Designing a minibinder against a pentapeptide repeat protein

The target was a pentapeptide repeat-containing protein from an unclassified Bradyrhizobium.

Target sequence: MLIEHETFTRETGPPRGRSWDEAVFRWCNFARLEIEGQTIGGALLGCELRGIDWYWGLFNTTLLAHTTFKSCVFRGTSFTQCEVIACRFEDCRFVLDNLQGPCTFNSCMIVETVFDRCEFVVDNPRRAPVFVESRWYGCTQGGCSGLDGVFEPPRRPAGPSRC

Starting binder sequence: MPVIGEIEIDGEEVEIGILVSERRVLVKVLVDNEVSEEFKEKAKEVLEKLVESYVEKAARREGISEEEVIVDKEINTPNKVVLLN

Predicted complex (target, then binder):
Amino acid sequence: MLIEHETFTRETGPPRGRSWDEAVFRWCNFARLEIEGQTIGGALLGCELRGIDWYWGLFNTTLLAHTTFKSCVFRGTSFTQCEVIACRFEDCRFVLDNLQGPCTFNSCMIVETVFDRCEFVVDNPRRAPVFVESRWYGCTQGGCSGLDGVFEPPRRPAGPSRC
Amino acid sequence: MPVIGEIEIDGEEVEIGILVSERRVLVKVLVDNEVSEEFKEKAKEVLEKLVESYVEKAARREGISEEEVIVDKEINTPNKVVLLN
């Protein structure tokens, strides 16, 4: 099912009568939603998601392309087996849930995606890293916490030239 | 809000959360160590039985059949989220 040019807000509510995990959303806007336990398995193409609070969310085998997450909070939310292509995460927080469960990007392919001013809580009792069995190409980060060394260029061959 | 409790899987007491949201039942099993393939297999078995009442509840509340209820089962380990579906 394809959904285009729709706007979903706290006042109208999230998509109803349909599962997020089957739909392809294209050029849709999502604003100020509080989402609990939603699994998203379809696609977000050219979408903007602003001010969303994702509690126990799961992006499961999701295609995210040309999509921006702005000022979202992810609480114990995971991206698993996703393709994240040409996306932006701006001013987002990836925090522990009330069971001390962290957020992760597990087995994802992440391409030409930017993380700007994001906070990743990495000091968790389960010691889960943010990126697990994930690959990335052409990604960047700026102003983030918890992403040390993640998107850095390959290190120079062993030697003292800049160390 | 998820229902929080403890259950036994493969001889170990583990923390669990179950959330019913519309036509979906989400189960998270929270462990402090990496899990074996044997643990995963036993977890599938235990969780399938455990969610039956939650699937029935979701179906009744949504006015749909139990076969239409989507069940997501996760094991959250120190290193990754393991999907059991």
């Amino acid at each position: 099912m394809l959904i285009e040019h729709e706007t979903f807000t706290r006042e109208t509510g999230p998509p109803r009568g349909r599962s997020w995990d089957e739909a392809v959303f294209r050029w849709c806007n999502f604003a100020r939603l509080e989402i609990e336990g939603q699994t998203i398995g379809g696609a977000l193409l050219g979408c903007e998601l602003r001010g969303i609070d994702w509690y126990w969310g799961l992006f499961n085998t999701t295609l995210l392309a040309h999509t921006t997450f702005k000022s979202c909070v992810f609480r114990g939310t995971s991206f698993t087996q996703c393709e994240v292509i040409a996306c932006r995460f701006e001013d987002c927080r990836f925090v522990l849930d009330n069971l001390q469960g962290p957020c992760t990007f597990n087995s994802c392919m992440i391409v030409e995606t930017v993380f700007d001013r994001c906070e990743f809580v990495v000091d968790n009792p389960r010691r889960a890293p943010v990126f697990v069995e994930s690959r990335w190409y052409g990604c960047t980060q700026g102003g983030c916490s918890g992403l040390d060394g993640v998107f850095e260029p390959p290190r120079r061959p062993a030697g003292p030239s800049r160390c | 809000m998820p229902v929080i409790g403890e259950i036994e899987i493969d001889g170990e007491e583990v923390e669990i959360g179950i959330l019913v949201s519309e036509r979906r039942v989400l189960v998270k099993v929270l462990v402090d160590n990496e899990v074996s393939e044997e643990f995963k297999e036993k977890a599938k078995e235990v969780l399938e039985k455990l969610v039956e009442s939650y699937v029935e509840k979701a179906a009744r509340r949504e006015g749909i059949s139990e076969e239409e209820v989507i069940v997501d089962k996760e094991i959250n380990t120190p290193n990754k989220v393991v999907l059991l579906n």

All structures and outcomes described here were computed predictions, and none was confirmed by experiment.

1. The K28L variant showed greatly reduced predicted binding compared with the starting design. Lys28, in the binder's third strand, had rested against the target's Trp56 and formed a hydrogen bond to the backbone of the target's Gly76. With leucine there, the binder could not be placed on the target with confidence. Lysine offers a long hydrocarbon stem for an aromatic ring to lie against, followed by an amino group that can donate hydrogen bonds. Leucine is shorter and entirely nonpolar, so it probably could not do both jobs. Lys28 was kept.

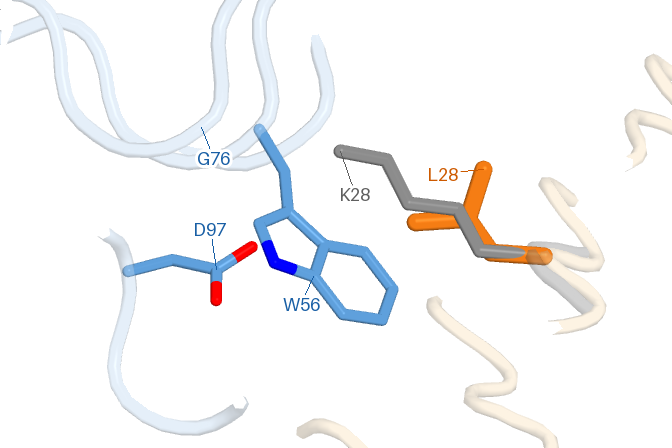
K28L laid onto the earlier design's pose, with the old side chain in gray, the new one in orange, and the target's Trp56, Gly76 and Asp97 in blue. In every panel, a dashed line is a polar contact in that particular model; the description keeps to bonds found in a majority of the models.

2. Given L26I, the binder was predicted to bind about as well as the starting design. Leu26, also in the third strand, had lain against the target's Gly37, and isoleucine touched both Gly37 and Trp56. Elsewhere, the binder's Glu15 traded a salt bridge with the target's Arg126 for contact with Leu99. The binder's Glu22 paired with the target's Arg16, while the binder's Arg23 came close to the like charge of the target's Arg18. These gains and losses may have cancelled, and the replacement was not carried forward.

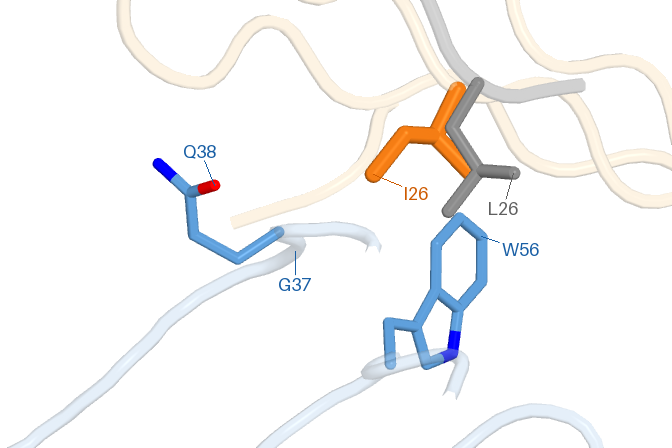
L26I with the target's Gly37, Gln38 and Trp56.

3. N76Q was expected to leave binding essentially as it was. Asn76, in the binder's fourth strand, had made no consistent contact with the target. Glutamine, longer by one methylene group, reached the target's Pro102. The binder also gained a hydrogen bond from its Arg24 to the target's Thr39 and a salt bridge from its Lys28 to the target's Asp97. The contacts did not explain why these additions brought no benefit. The starting design remained the best design so far.

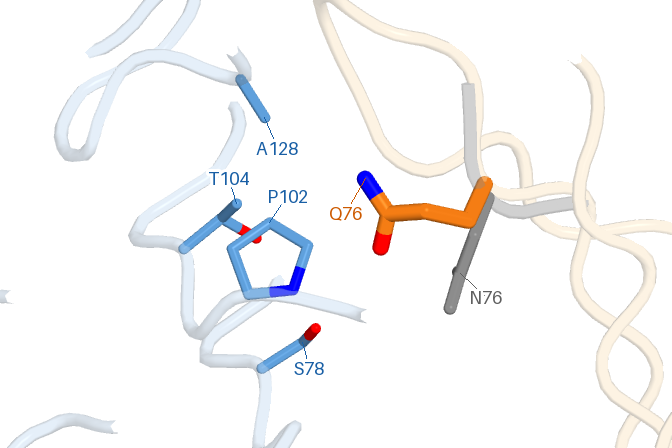
N76Q with the target's Ser78, Pro102, Thr104 and Ala128.

4. For the G17D variant, the modelled interface bound far worse. Gly17, in the binder's second strand, had only grazed the target's Trp56, and the aspartate variant had no reliable bound arrangement. A glycine with little contact can still matter, because it leaves room for its neighbours. A likely reading was that an added side chain crowded the target's tryptophan, with the charge a possible further cost. The replacement was discarded.

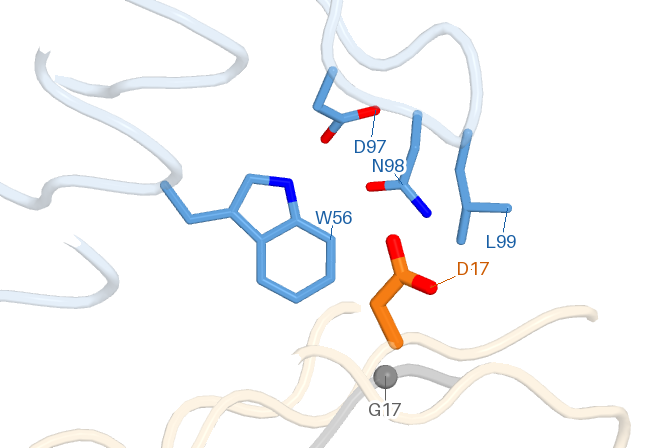
G17D with the target's Trp56, Asp97, Asn98 and Leu99.

5. The E74K variant showed reduced binding in the prediction. Glu74, in the binder's fourth strand, had made only marginal contact with the target's Leu58. With lysine, the binder's placement became uncertain, so there were no dependable new contacts to explain the loss. The step indicated only that turning this negative charge into a positive one was not sufficient to help. The starting design was retained.

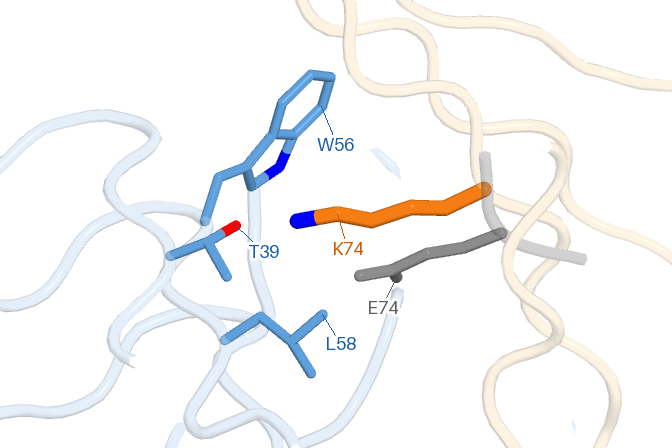
E74K with the target's Thr39, Trp56 and Leu58.

6. With V31Q, the binder was predicted to bind much as before. Val31, in the binder's third strand, had brushed the target's Arg126, and glutamine found no lasting partner. Exchanging a small branched hydrophobic residue for a longer polar one presumably mattered little because neither took much part in the interface. The replacement was not adopted.

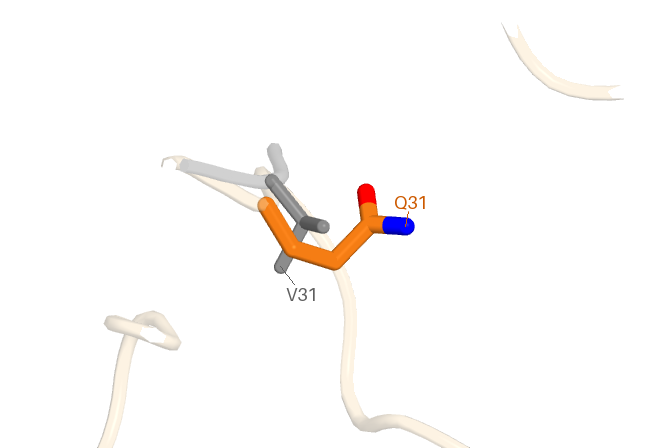
V31Q, with no target residue near enough to be drawn.

7. G17L was expected to weaken binding severely. Where the binder's Gly17 had sat lightly against the target's Trp56, leucine left the complex without a trustworthy pose. A hydrophobic side chain often suits a neighbouring tryptophan, but only if there is space for it. Since uncharged leucine fared badly just as aspartate had, bulk seemed a better explanation than charge. Glycine stayed.

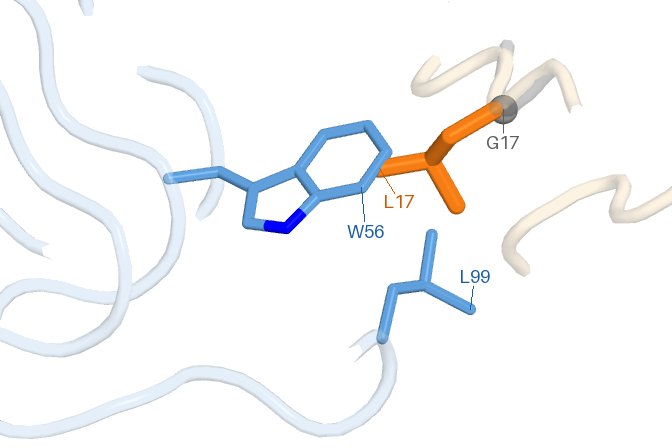
G17L laid onto the earlier design's pose, with the target's Trp56 and Leu99.

8. For the G17F variant, computed binding at the interface was far worse than for the starting design. Phenylalanine can in principle stack on an indole ring such as that of the target's Trp56, but glycine's slight contact again gave way to an uncertain placement. Acidic, aliphatic and aromatic replacements had all caused large losses, which suggested that the binder's second strand passed too close to the target here to carry a side chain of their size. Gly17 was kept.

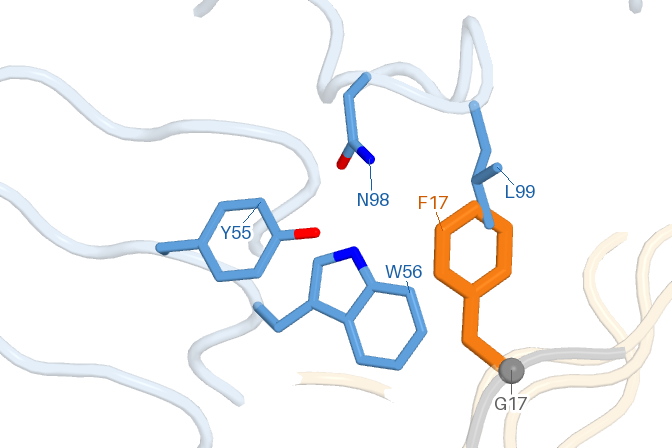
G17F laid onto the earlier design's pose, with the target's Tyr55, Trp56, Asn98 and Leu99.

9. The E74R variant showed greatly improved predicted binding. Whereas the binder's Glu74 had hardly reached the target's Leu58, arginine packed against it and formed hydrogen bonds to the target's Thr39 and to the backbone at Gly37 and Trp56. Elsewhere, the binder's Lys28 gained a salt bridge with the target's Asp97, and the binder's Asn79 and Lys80 met the target's Val132 and Asn106, respectively. Hydrogen bonds from the binder's Met1 and Ser21 to the target's Glu36 were lost. Lysine had carried the same charge and done harm, so the benefit probably came from arginine's reach and its flat guanidinium group, which can donate hydrogen bonds in several directions at once. This variant became the best design so far.

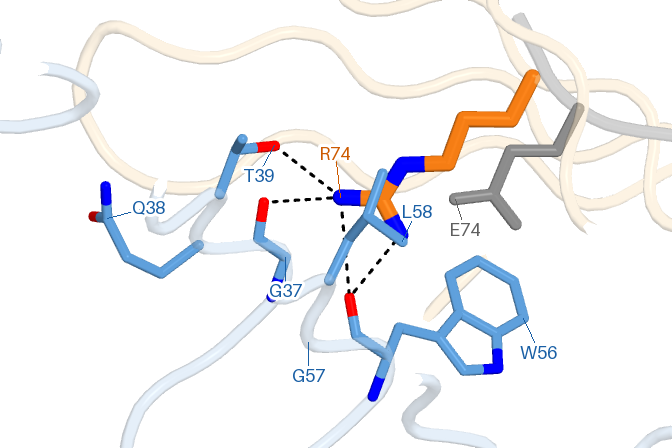
E74R with the target's Gly37, Thr39, Trp56 and Leu58 and their neighbours.

10. Given I70F, the binder was predicted to bind far worse than the E74R design. Ile70, in the binder's fourth strand, had nestled against the target's Ser19, while phenylalanine held no stable contact with the target. The rigid ring may have fitted poorly where a compact, beta-branched residue suited the strand, although the loss of so modest a contact did not fully account for so large an effect. Ile70 was retained.

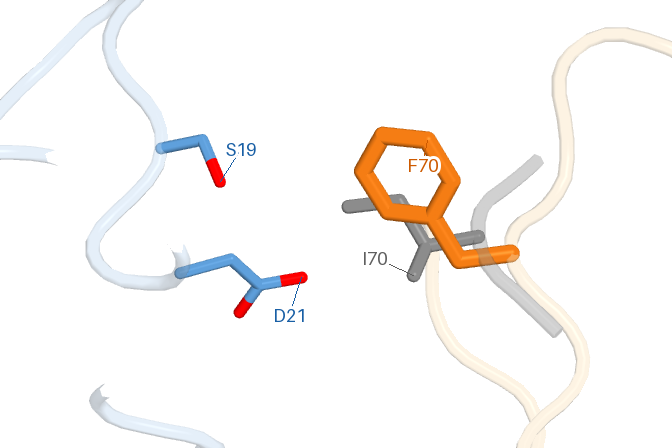
I70F with the target's Ser19 and Asp21.

11. N79G was expected to improve binding. Asn79, in a binder loop, had made a backbone hydrogen bond to the target's Asn106 and leaned on Val132. Glycine only skimmed the target's Thr104, Asn106, Ala128, Pro129 and Val132. Meanwhile the binder's Arg24 settled against the target's Gly37, and the binder's Arg74 lost its hydrogen bond to the target's Thr39. These contacts offered no clear reason for the gain, though glycine's small size and backbone freedom may have let the loop sit with less strain. The replacement was carried forward, making E74R+N79G the best design so far.

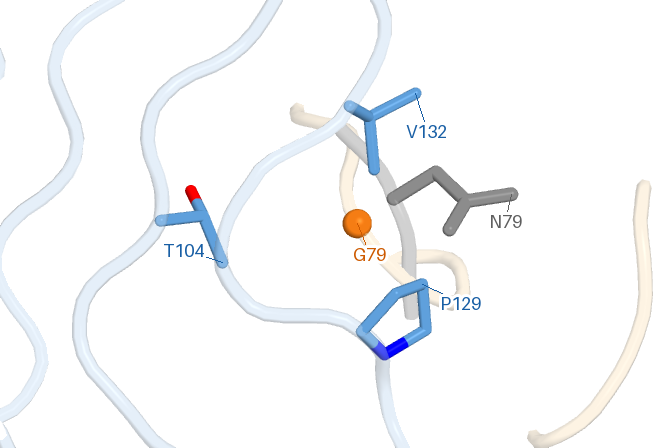
N79G with the target's Thr104, Pro129 and Val132.

12. For the P2Y variant, the modelled interface bound worse than that of E74R+N79G. Pro2, near the binder's amino terminus, had lain against the target's Tyr55 and Trp56. Tyrosine kept the Tyr55 contact and added a hydrogen bond to the target's Glu36, but gave up Trp56, and the binder's Leu19 lost touch with the target's Tyr55. Proline rings pack well on aromatic faces, and the new hydrogen bond apparently did not repay the lost packing. Proline stayed.

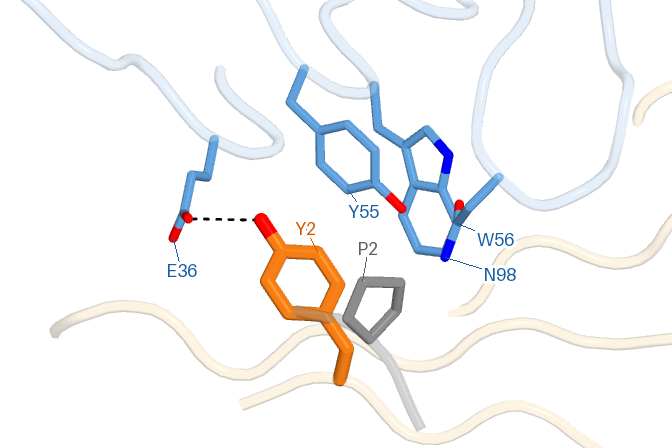
P2Y with the target's Glu36, Tyr55, Trp56 and Asn98.

13. The L19F variant showed sharply reduced computed binding. Leu19, in the binder's second strand, had fitted against the target's Glu36, Tyr55 and Trp56. Phenylalanine touched Glu36 and Gly37 but neither aromatic residue. The binder's Arg23 and Arg24 also lost their hydrogen bonds to the target's backbone at Gly17 and Gly37, respectively. New contacts elsewhere, including a salt bridge from the binder's Lys80 to the target's Glu133, did not compensate. The larger ring probably could not occupy leucine's niche and disturbed the surrounding fit. The replacement was dropped.

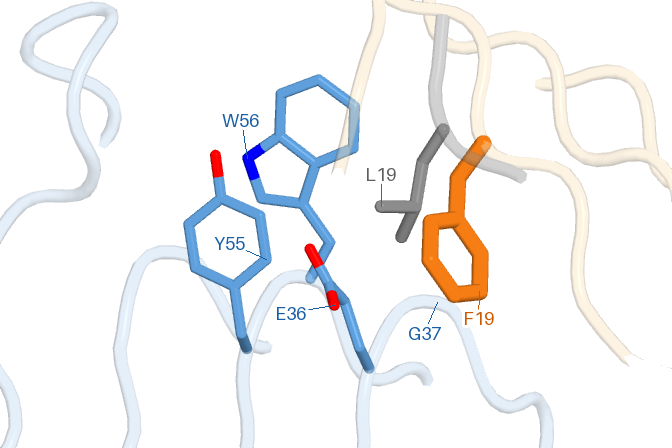
L19F with the target's Glu36, Gly37, Tyr55 and Trp56.

14. With P78I, the binder was predicted to bind worse. Pro78, in the same binder loop as Gly79, had rested on the target's Ala128, whereas isoleucine made only glancing contact with Ala128 and Val132. The binder's Glu15 and Lys80 gained contacts, but its Arg74 lost the hydrogen bond to the backbone of the target's Gly37. Proline restricts the backbone, so it may have held the loop in a shape that also helped position the adjoining strand. Pro78 was kept.

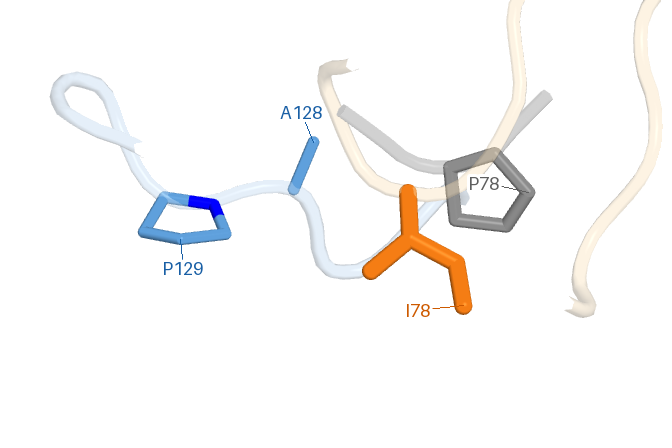
P78I with the target's Ala128 and Pro129.

15. R74I was expected to weaken binding greatly. The binder's Arg74 had formed hydrogen bonds to the target's backbone at Gly37 and Trp56 and lain along Leu58. Isoleucine, with a short side chain that cannot form such bonds, scarcely reached Leu58. The hydrogen bonds from the binder's Met1 and Ser21 to the target's Glu36 returned, while the binder's Arg23 and Ile70 lost their hold on the target's Gly17 and Ser19. Taken with the glutamate and lysine results, this supported the inference that the position needed arginine's combination of length and hydrogen bonding. Arg74 was retained.

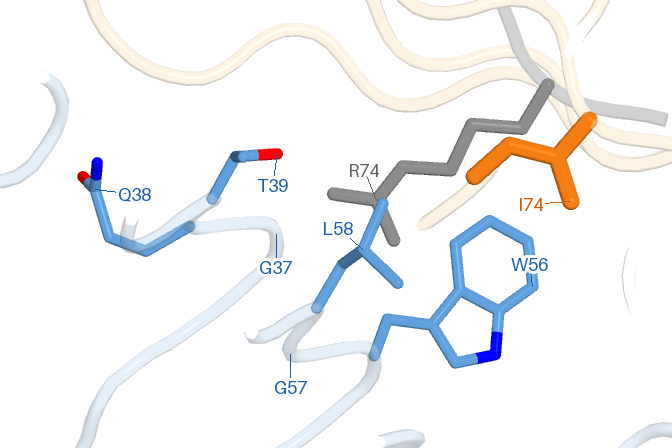
R74I with the target's Gly37, Thr39, Trp56 and Leu58 and their neighbours.

The best design overall was E74R+N79G, which had a confidently modelled interface and was predicted to bind far better than the starting design.

Final binder sequence: MPVIGEIEIDGEEVEIGILVSERRVLVKVLVDNEVSEEFKEKAKEVLEKLVESYVEKAARREGISEEEVIVDKRINTPGKVVLLN

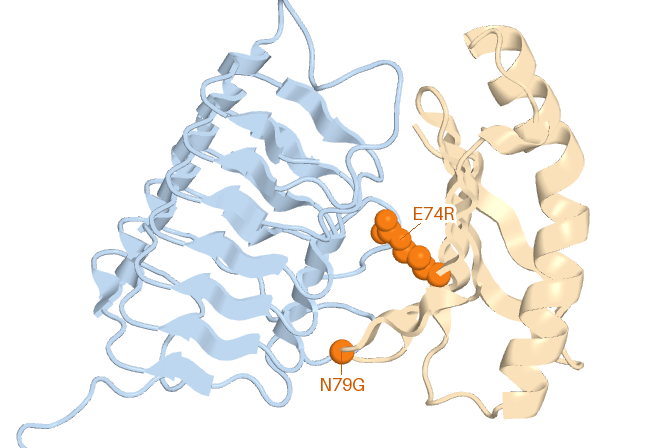
The whole final complex, with the target in pale blue, the binder in pale orange, and the side chains that differ from the start as orange spheres.

The predictions favored a binder that fitted closely around the target's Trp56 and offered hydrogen bonds to the nearby backbone. On the binder, this meant arginine at position 74 to reach the target's Gly37 and Trp56, and lysine at 28 to lie against Trp56 while engaging Gly76 and Asp97. It also meant compact nonpolar residues: proline at 2 and leucine at 19 against the target's Tyr55 and Trp56, leucine or isoleucine at 26, and isoleucine at 70. Glycine was favored at binder position 17, as was proline followed by glycine at 78 and 79. Salt bridges to the target's Arg16, Asp21 and Arg126 accompanied these contacts, though no step tested them directly. The predictions argued against adding a side chain at binder position 17, placing aromatic rings at 2, 19 or 70, putting isoleucine at 78, using short hydrophobic residues at 28 or 74, and treating lysine as a substitute for Arg74.